The site on this STAS domain-containing protein from Hymenobacter poses a problem of mixed chemistry. Its helices and loops present aromatic and aliphatic side chains close to arginines, histidines and carboxylates, so a binder must cover greasy surface without stranding the charges beside it. The binder here is an antibody Fv. No experiment stands behind what follows: structures and binding outcomes alike are computed.

The target sequence is: MATTATFTVHASSQQTNAGLSLRGSCHSTSAARQLEQAVSELLAAGRPFIWVDCRYLLFLSWHGQRAVFNAHQQARQAGCTLYWCGFTPSVRGQLADTGLHLLLNLLPAGSYQGPTALLKEPLPAALHTRTFKQ

The starting design is: VH: EVKLVESGEGLVKPGGSLKLSCAASGFTRGFLLMSWVRQTPEKRLDWVAYIEYRSSYTYYADTVKGRFTISRDNARNTLYLQMSSLKSEDTAMYYCTRLGFYGGGGDFEVWGTGTTVTVSS VL: DIVMTQSQKFMSTSVGDRVSVTCKASQNVRKYVAWYQQKSGQSPKVVIYSASNRHSGVPDRFTGSGSGTDFTLTISNVQSEDLAEYFCHQDDSDPFTFGGGTKLEIK

Backbone model:
Amino acid sequence: MATTATFTVHASSQQTNAGLSLRGSCHSTSAARQLEQAVSELLAAGRPFIWVDCRYLLFLSWHGQRAVFNAHQQARQAGCTLYWCGFTPSVRGQLADTGLHLLLNLLPAGSYQGPTALLKEPLPAALHTRTFKQ
Amino acid sequence: EVKLVESGEGLVKPGGSLKLSCAASGFTRGFLLMSWVRQTPEKRLDWVAYIEYRSSYTYYADTVKGRFTISRDNARNTLYLQMSSLKSEDTAMYYCTRLGFYGGGGDFEVWGTGTTVTVSS
Amino acid sequence: DIVMTQSQKFMSTSVGDRVSVTCKASQNVRKYVAWYQQKSGQSPKVVIYSASNRHSGVPDRFTGSGSGTDFTLTISNVQSEDLAEYFCHQDDSDPFTFGGGTKLEIK
């Protein structure tokens, strides 16, 4: 079996503009919980939108796809729109195979309007002081 | 509707090998997490292994890791469990299952009819 | 591993009664608990998923409740066809784990 890439979730928020960047491979239940928790924390502030940068997300296991579905449902219940920006062709194929692409608000990478610091690779050390570990 | 039918039952000595098959009908691509679950003679249910549709990720219970290999052939809608180094505690009815996450959550939504593996000296 | 404990191995009841089967998780599993019914000689069948949702075709007399660590399957107005063994199961964390089962006997 191939070595799984480390999954990390990076958050940044300003007044009403908040975002997440998803990076690596979401393989484990621990990784899936990190994704759900990160969305839940941003939703607690009562935001109208959350921008999710997906350009560096390589893979979603079944747990990861369940976490994406649950995040979508939590956001709907909170009156928040999640914009999922820039899924790779491979991950977009996974979403199409499961039908999640029909439920999510999918946008190209260039449509991302969240905090731009989250788009960097690597993330700026001063801006990014927290990561979720598996 | 998805139906699952297992085959490959057998009586095997400790240390032996056996390969189980599961034929799926109504099988769809991409979102099907397929799994093996076994039920011991004491009626305990033990999860064994799962595999994602594209076979890019597999996971095994610690008790079978290194001895069992889960695989699938999507062209034939078939799930496999290759078992080796069999032990008496592997004696069970083996079910092939499908997990779902729409409407039904991540639960074992579909169970096969089961096939028996007996390991005895 | 998360241990799912069903403290009652056997429960005896009568048609028309109300019975509750309990399940306790060793850690918080949020809502990711399912209940399975297994009649003699048959494969398990899911009756409740995500703690409280009835699977398609399951009678209204089956209800699930709980979250976190304590879960209950309640069967009201028990019918003779409810004679079965009932298992809880969590899929919050790998590995997926099942309770030891509770066999419901109908007098």

Heavy-chain residues carry the prefix H:, light-chain residues L:, and target residues none. Numbering runs sequentially along each chain, not by an antibody scheme. In each round a script swaps residues in the working design, meaning the best so far.

Round 1 swaps L:serine 93 to alanine in CDR-L3, where the serine only grazes Thr29 and Arg33. In the prediction, this looks like a wash. The alanine still brushes Thr29, and the backbone of L:Asp92 gains a hydrogen bond to that residue. The serine hydroxyl appears to contribute little. The starting design stays.

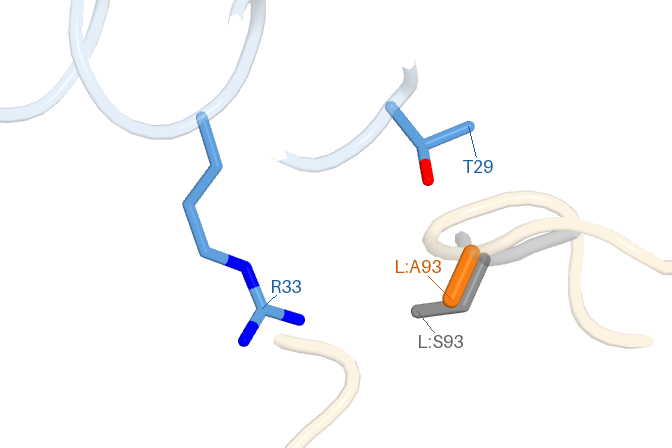
L:serine 93 to alanine near Thr29 and Arg33, with the old side chain gray, the new one orange and target residues blue. The close-ups each come from a single predicted structure, whose polar contacts are dashed; the discussion ignores those that don't recur across predictions.

Round 2 swaps H:arginine 54 to lysine, H:serine 56 to proline and L:aspartate 92 to glutamate. The old residues respectively pair with Asp97, rest against Phe59 and pair with Arg33. Predicted affinity is neither gained nor lost, so nothing is kept. The glutamate preserves its salt bridge, while the lysine hardly reaches Asp97 and the proline leaves the target. New contacts from H:Ser55 to Phe59 and H:Tyr59 to the His27 backbone may compensate.

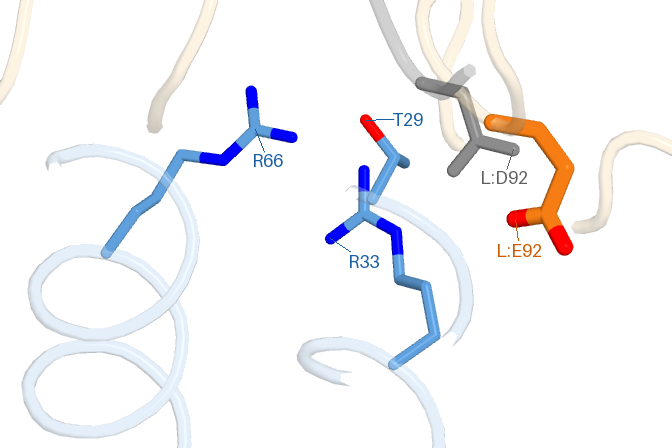
L:aspartate 92 to glutamate, with Thr29, Arg33 and Arg66.

Round 3 swaps H:tyrosine 57 to histidine and L:arginine 30 to leucine. The tyrosine lies against His27, and the arginine pairs with Glu36 while crowding the like-charged Arg33. The variant is predicted to bind about as well as the working design, which stays. The histidine touches both His27 and Phe59, and the leucine makes no lasting contact. Losing an attraction and a repulsion together may roughly cancel.

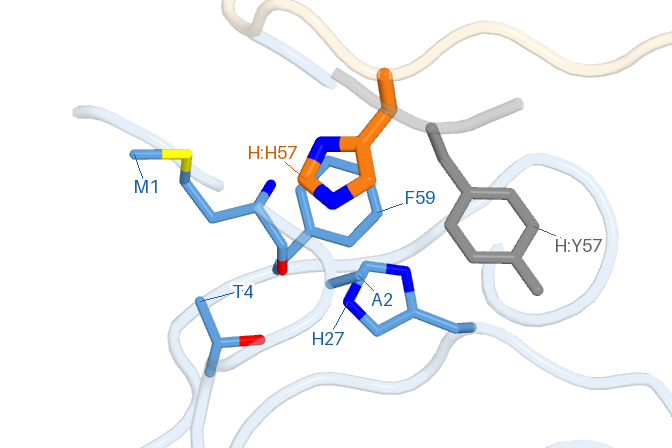
H:tyrosine 57 to histidine, with Met1, Ala2, Thr4, His27 and Phe59.

Round 4 revisits those contacts with H:tyrosine 57 to serine and L:arginine 30 to tyrosine. This variant is expected to associate as readily as the working design, and is set aside. The serine only skims Phe59, while the new tyrosine leans on Arg33 with no salt bridge to Glu36. Both positions seem tolerant in this background.

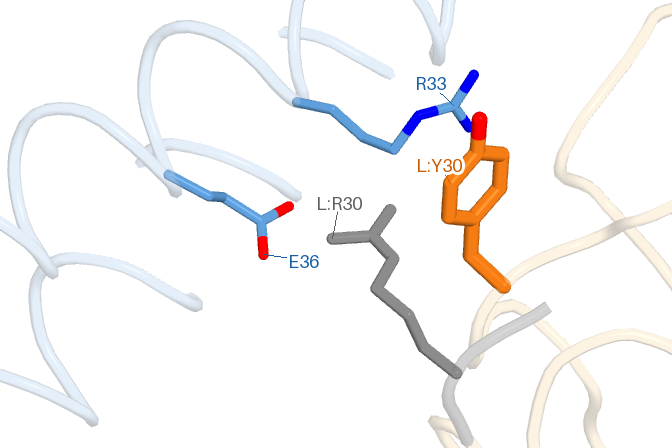
L:arginine 30 to tyrosine, with Arg33 and Glu36.

Round 5 swaps H:tyrosine 50 to arginine, L:aspartate 92 to isoleucine and L:aspartate 94 to asparagine. H:Tyr50 and L:Asp94 both hydrogen-bond to His63, L:Asp94 also touches Thr29, and L:Asp92 pairs with Arg33. The prediction is a large step backward, and the swaps are dropped. No reliable bound arrangement emerges to inspect. Removing two negative charges and adding a positive one plausibly suits this arginine-bearing surface poorly.

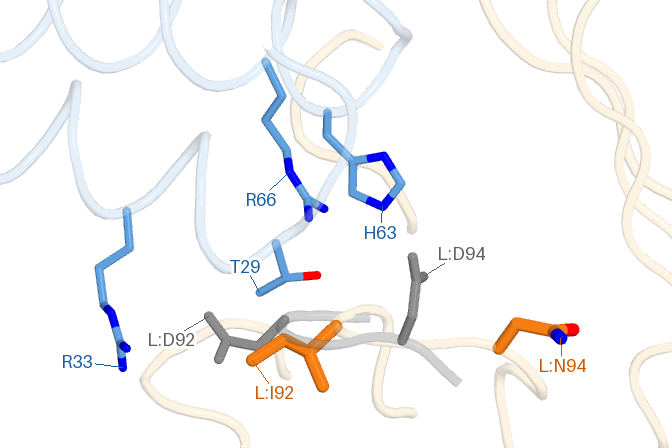
L:aspartate 92 to isoleucine and L:aspartate 94 to asparagine, with Thr29, Arg33, His63 and Arg66.

Round 6 swaps H:glycine 104 to phenylalanine, at a CDR-H3 position with no lasting target contact. Predicted affinity rises sharply, and this becomes the working design. The ring settles against Trp62, Gln65, Arg66, Phe69, Thr98 and Leu100, the patch that H:Phe101 covers in the starting design, and its backbone hydrogen-bonds to Arg66. This lone swap probably works by burying more hydrophobic surface, and perhaps by stiffening a glycine-rich loop.

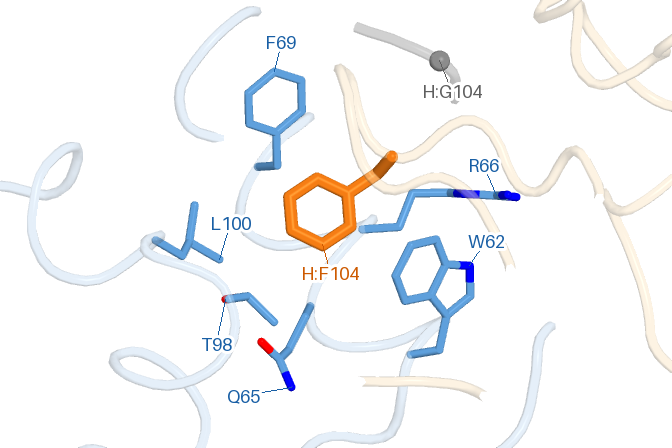
H:glycine 104 to phenylalanine, with the old binder laid onto the new pose, beside Trp62, Gln65, Arg66, Phe69, Thr98 and Leu100.

Round 7 swaps L:lysine 31 to asparagine and L:serine 93 to asparagine. The lysine has no steady partner, and the serine now rests on Thr29. The variant is a better predicted binder, and both swaps carry forward. L:Asn31 stays off the target and L:Asn93 only brushes Thr29 and Arg33, while H:Glu52 gains contact with Trp62. These contacts explain little, though shedding a positive charge may help near the target's arginines. In this model H:Phe101 holds the central patch, with H:Phe104 over by Phe69, Gly99, Leu100 and Leu103.

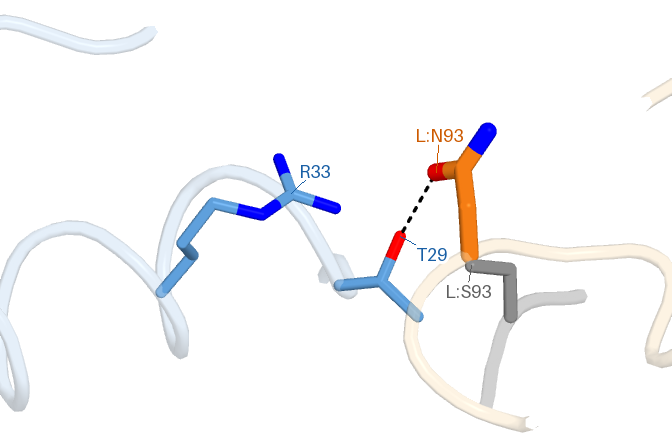
L:serine 93 to asparagine, with Thr29 and Arg33.

Round 8 swaps H:leucine 99 to glutamine, H:glycine 103 to phenylalanine and L:asparagine 93 to threonine. The leucine's backbone hydrogen-bonds to Trp62, the glycine grazes Phe69, and the asparagine grazes Thr29 and Arg33. The variant is expected to associate far less readily, and is discarded. The glutamine lies against Trp62 without that bond, and the threonine remains marginal. H:Phe103 reaches Phe69 and Leu100 just as H:Phe104 loses them, suggesting that the rings compete.

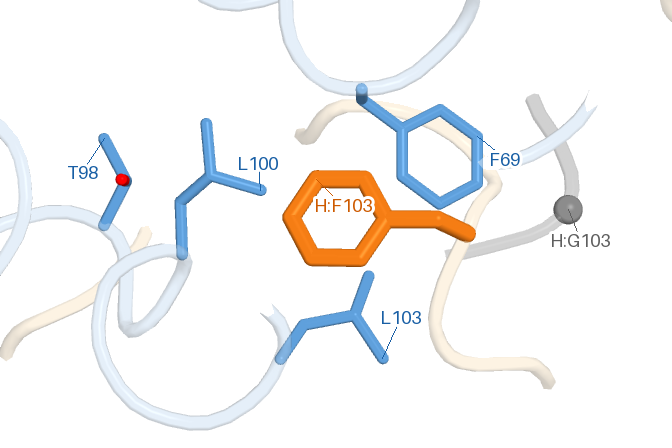
H:glycine 103 to phenylalanine, with Phe69, Thr98, Leu100 and Leu103.

Round 9 swaps only H:glycine 103 to phenylalanine and L:asparagine 93 to threonine, from the same light contacts. Again the prediction is a large step backward, so the glutamine is not needed for the loss. H:Phe103 meets Phe69, but now H:Phe101 loses Phe69 and Leu100, and the H:Leu99 bond to Trp62 disappears. In this setting another ring seems to displace its neighbors. The round 7 design stays.

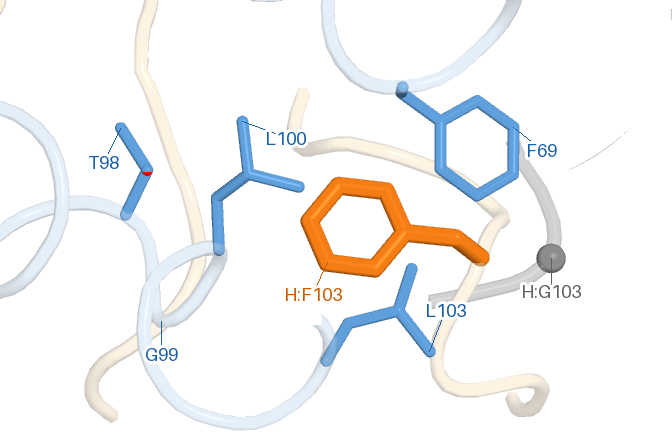
H:glycine 103 to phenylalanine, with the old binder laid onto the new pose, beside Phe69, Thr98, Gly99, Leu100 and Leu103.

Round 10 swaps H:phenylalanine 104 to leucine and L:arginine 30 to histidine. The ring covers Phe69, Gly99, Leu100 and Leu103, while the arginine sits against Arg33 and pairs with Glu36. Much predicted affinity is lost, and neither swap is kept. The leucine makes only glancing contacts, and the histidine hydrogen-bonds to Arg33 but gives up the salt bridge. Since L:Arg30 tolerates replacement in earlier rounds, the missing ring is the likelier cause.

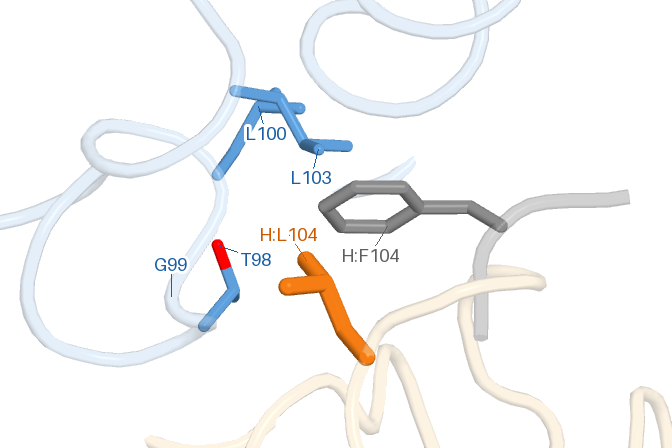
H:phenylalanine 104 to leucine, with the old binder laid onto the new pose, beside Thr98, Gly99, Leu100 and Leu103.

Round 11 swaps H:tyrosine 53 to histidine, H:leucine 99 to glutamate and L:tyrosine 32 to leucine. H:Tyr53 skims Asp97, H:Leu99 makes its backbone bond to Trp62, and L:Tyr32 lies against Arg66 while hydrogen-bonding to Glu36 and Asn70. The variant is a far worse predicted binder and is rejected. The model cannot place it with confidence. Leucine lacks the tyrosine's hydroxyl, and a charge beside Trp62 could be costly to bury, but these effects cannot be separated.

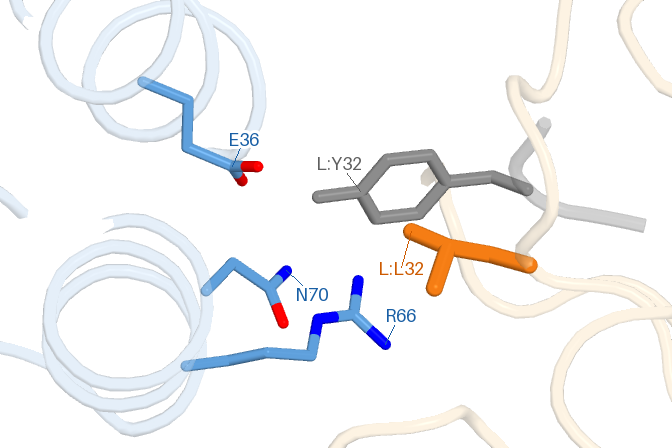
L:tyrosine 32 to leucine, with Glu36, Arg66 and Asn70.

Round 12 swaps H:arginine 29 to histidine in CDR-H1, where the arginine just reaches Asp97 and Thr98. The variant is expected to associate far less readily, so the arginine stays. The histidine makes no steady contact, and H:Tyr50, H:Leu99 and H:Phe101 lose their links to His63, Trp62 and Phe69, respectively. The arginine's faint contacts hardly explain so large a loss, though its reach and charge near Asp97 may help orient the binder.

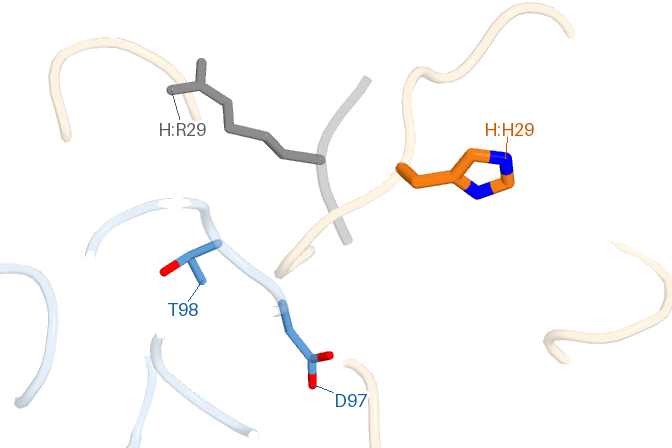
H:arginine 29 to histidine, with Asp97 and Thr98.

Round 13 swaps H:glycine 30 to valine and L:aspartate 91 to isoleucine. The glycine grazes Asp97, and the aspartate holds Arg66 by both a salt bridge and a backbone hydrogen bond. The prediction is a step backward, and the pair is dropped. The valine presses against Asp97, while the isoleucine touches Trp62 and keeps only the backbone bond to Arg66. Offering hydrocarbon to two charged residues is probably a poor trade.

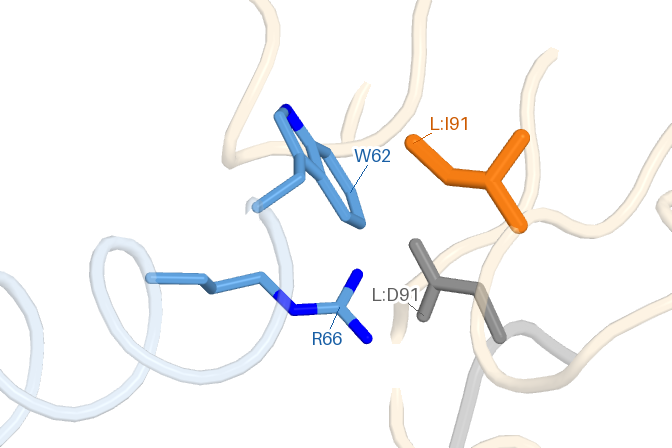
L:aspartate 91 to isoleucine, with Trp62 and Arg66.

Round 14 swaps H:phenylalanine 31 to leucine and H:phenylalanine 101 to glutamine. The first ring rests on Asp97 and Thr98, and the second spans Trp62, Gln65, Arg66, Phe69, Thr98 and Leu100. Predicted affinity falls, and the working design stands. Neither replacement holds the target. The binder shifts and H:Phe104 moves onto Trp62, Gln65 and Arg66, which may cushion the loss.

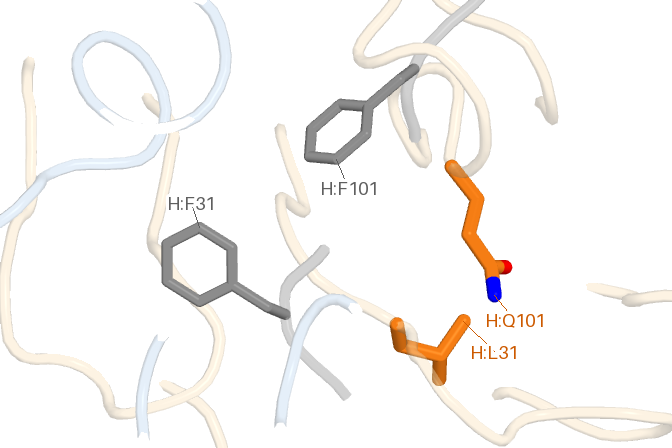
H:phenylalanine 101 to glutamine and H:phenylalanine 31 to leucine, with the old binder laid onto the new pose and no target residue near enough to draw.

Round 15 swaps H:glycine 103 to phenylalanine, L:asparagine 93 to threonine and L:phenylalanine 96 to glycine. All three old residues touch lightly: the glycine at Phe69, the asparagine at Thr29 and Arg33, and the phenylalanine at Trp62 and His63. The variant is a better predicted binder and becomes the working design. The binder shifts, with H:Phe103 against Phe69, L:Thr93 hydrogen-bonded to Arg33, and L:Gly96 clear of the target. H:Phe104 takes the central patch, and H:Arg54 bonds to the Gly93 backbone. Only the swap at L:96 separates this from round 9, so removing that ring probably makes room for a pose in which the other two swaps fit.

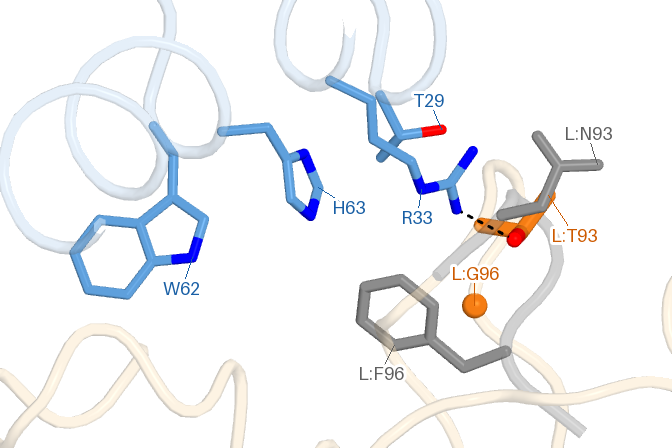
L:asparagine 93 to threonine and L:phenylalanine 96 to glycine, with Thr29, Arg33, Trp62 and His63.

Round 16 swaps H:arginine 54 to lysine, H:serine 56 to asparagine and H:tyrosine 57 to glutamate. The arginine now bonds to the Gly93 backbone, touches Gln94 and pairs with Asp97. The serine is free, and the tyrosine covers Ala2, His27 and Phe59. The variant is expected to associate far less readily, and is discarded. In a shifted pose the lysine keeps only Asp97, the asparagine stays free, the glutamate meets only Thr3, and H:Tyr59 loses His27. These positions accept changes in rounds 2 to 4, so they may matter more in the newer pose, or glutamate may be especially unsuitable.

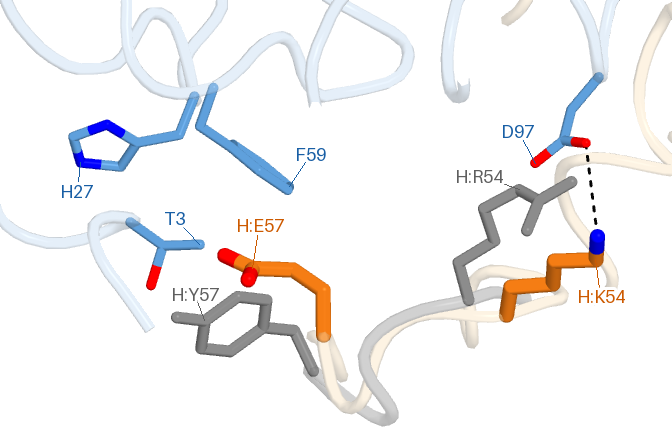
H:arginine 54 to lysine and H:tyrosine 57 to glutamate, with the old binder laid onto the new pose, beside Thr3, His27, Phe59 and Asp97.

Round 17 swaps H:glycine 100 to alanine and L:aspartate 91 to glutamate. The glycine skims Trp62, while the aspartate hydrogen-bonds to His63 and holds Arg66 through both backbone and charge. The prediction is a large step backward, and neither swap is kept. The alanine has no lasting contact. The glutamate touches Trp62 and retains the backbone bond to Arg66, but loses the salt bridge and His63, while H:Phe104 loses Trp62 and Gln65. The longer acid may not fit, or the added methyl may distort CDR-H3.

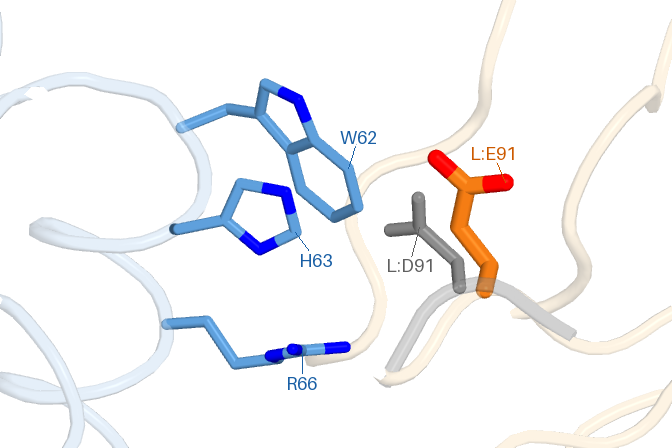
L:aspartate 91 to glutamate, with Trp62, His63 and Arg66.

The best design overall comes from round 15, with a confidently modelled interface and far better predicted binding than the start. It carries H:Phe103, H:Phe104, L:Asn31, L:Thr93 and L:Gly96.

Its sequence is: VH: EVKLVESGEGLVKPGGSLKLSCAASGFTRGFLLMSWVRQTPEKRLDWVAYIEYRSSYTYYADTVKGRFTISRDNARNTLYLQMSSLKSEDTAMYYCTRLGFYFFGGDFEVWGTGTTVTVSS VL: DIVMTQSQKFMSTSVGDRVSVTCKASQNVRNYVAWYQQKSGQSPKVVIYSASNRHSGVPDRFTGSGSGTDFTLTISNVQSEDLAEYFCHQDDTDPGTFGGGTKLEIK

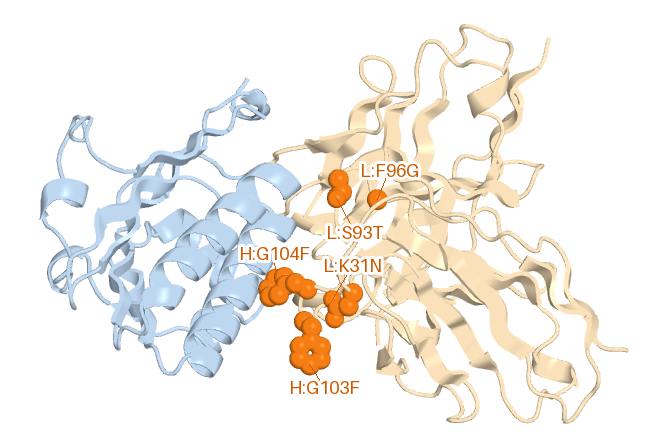
The whole final complex, with the target pale blue, the binder pale orange and side chains that differ from the start as orange spheres.

Against this target, the predictions favor an aromatic ring on the patch formed by Trp62, Gln65, Arg66, Phe69, Thr98 and Leu100, best supported by phenylalanine at H:104. Another at H:103 can cover Phe69, but is favored here only alongside glycine at L:96. Around that core they favor a short acid at L:91 for Arg66 and His63, an acid at L:92 and threonine at L:93 for Arg33, and tyrosine at L:32 for Arg66 and Asn70. Arginines at H:29 and H:54 suit the region around Asp97, and tyrosines at H:57 and H:59 suit the loop surface around His27. Apart from H:104 and H:29, these preferences rest on combined swaps or modelled contacts. The predictions disfavor shrinking the central rings, adding bulk without making room, stripping acids from CDR-L3, and assuming that a swap tolerated in one pose will be tolerated in another.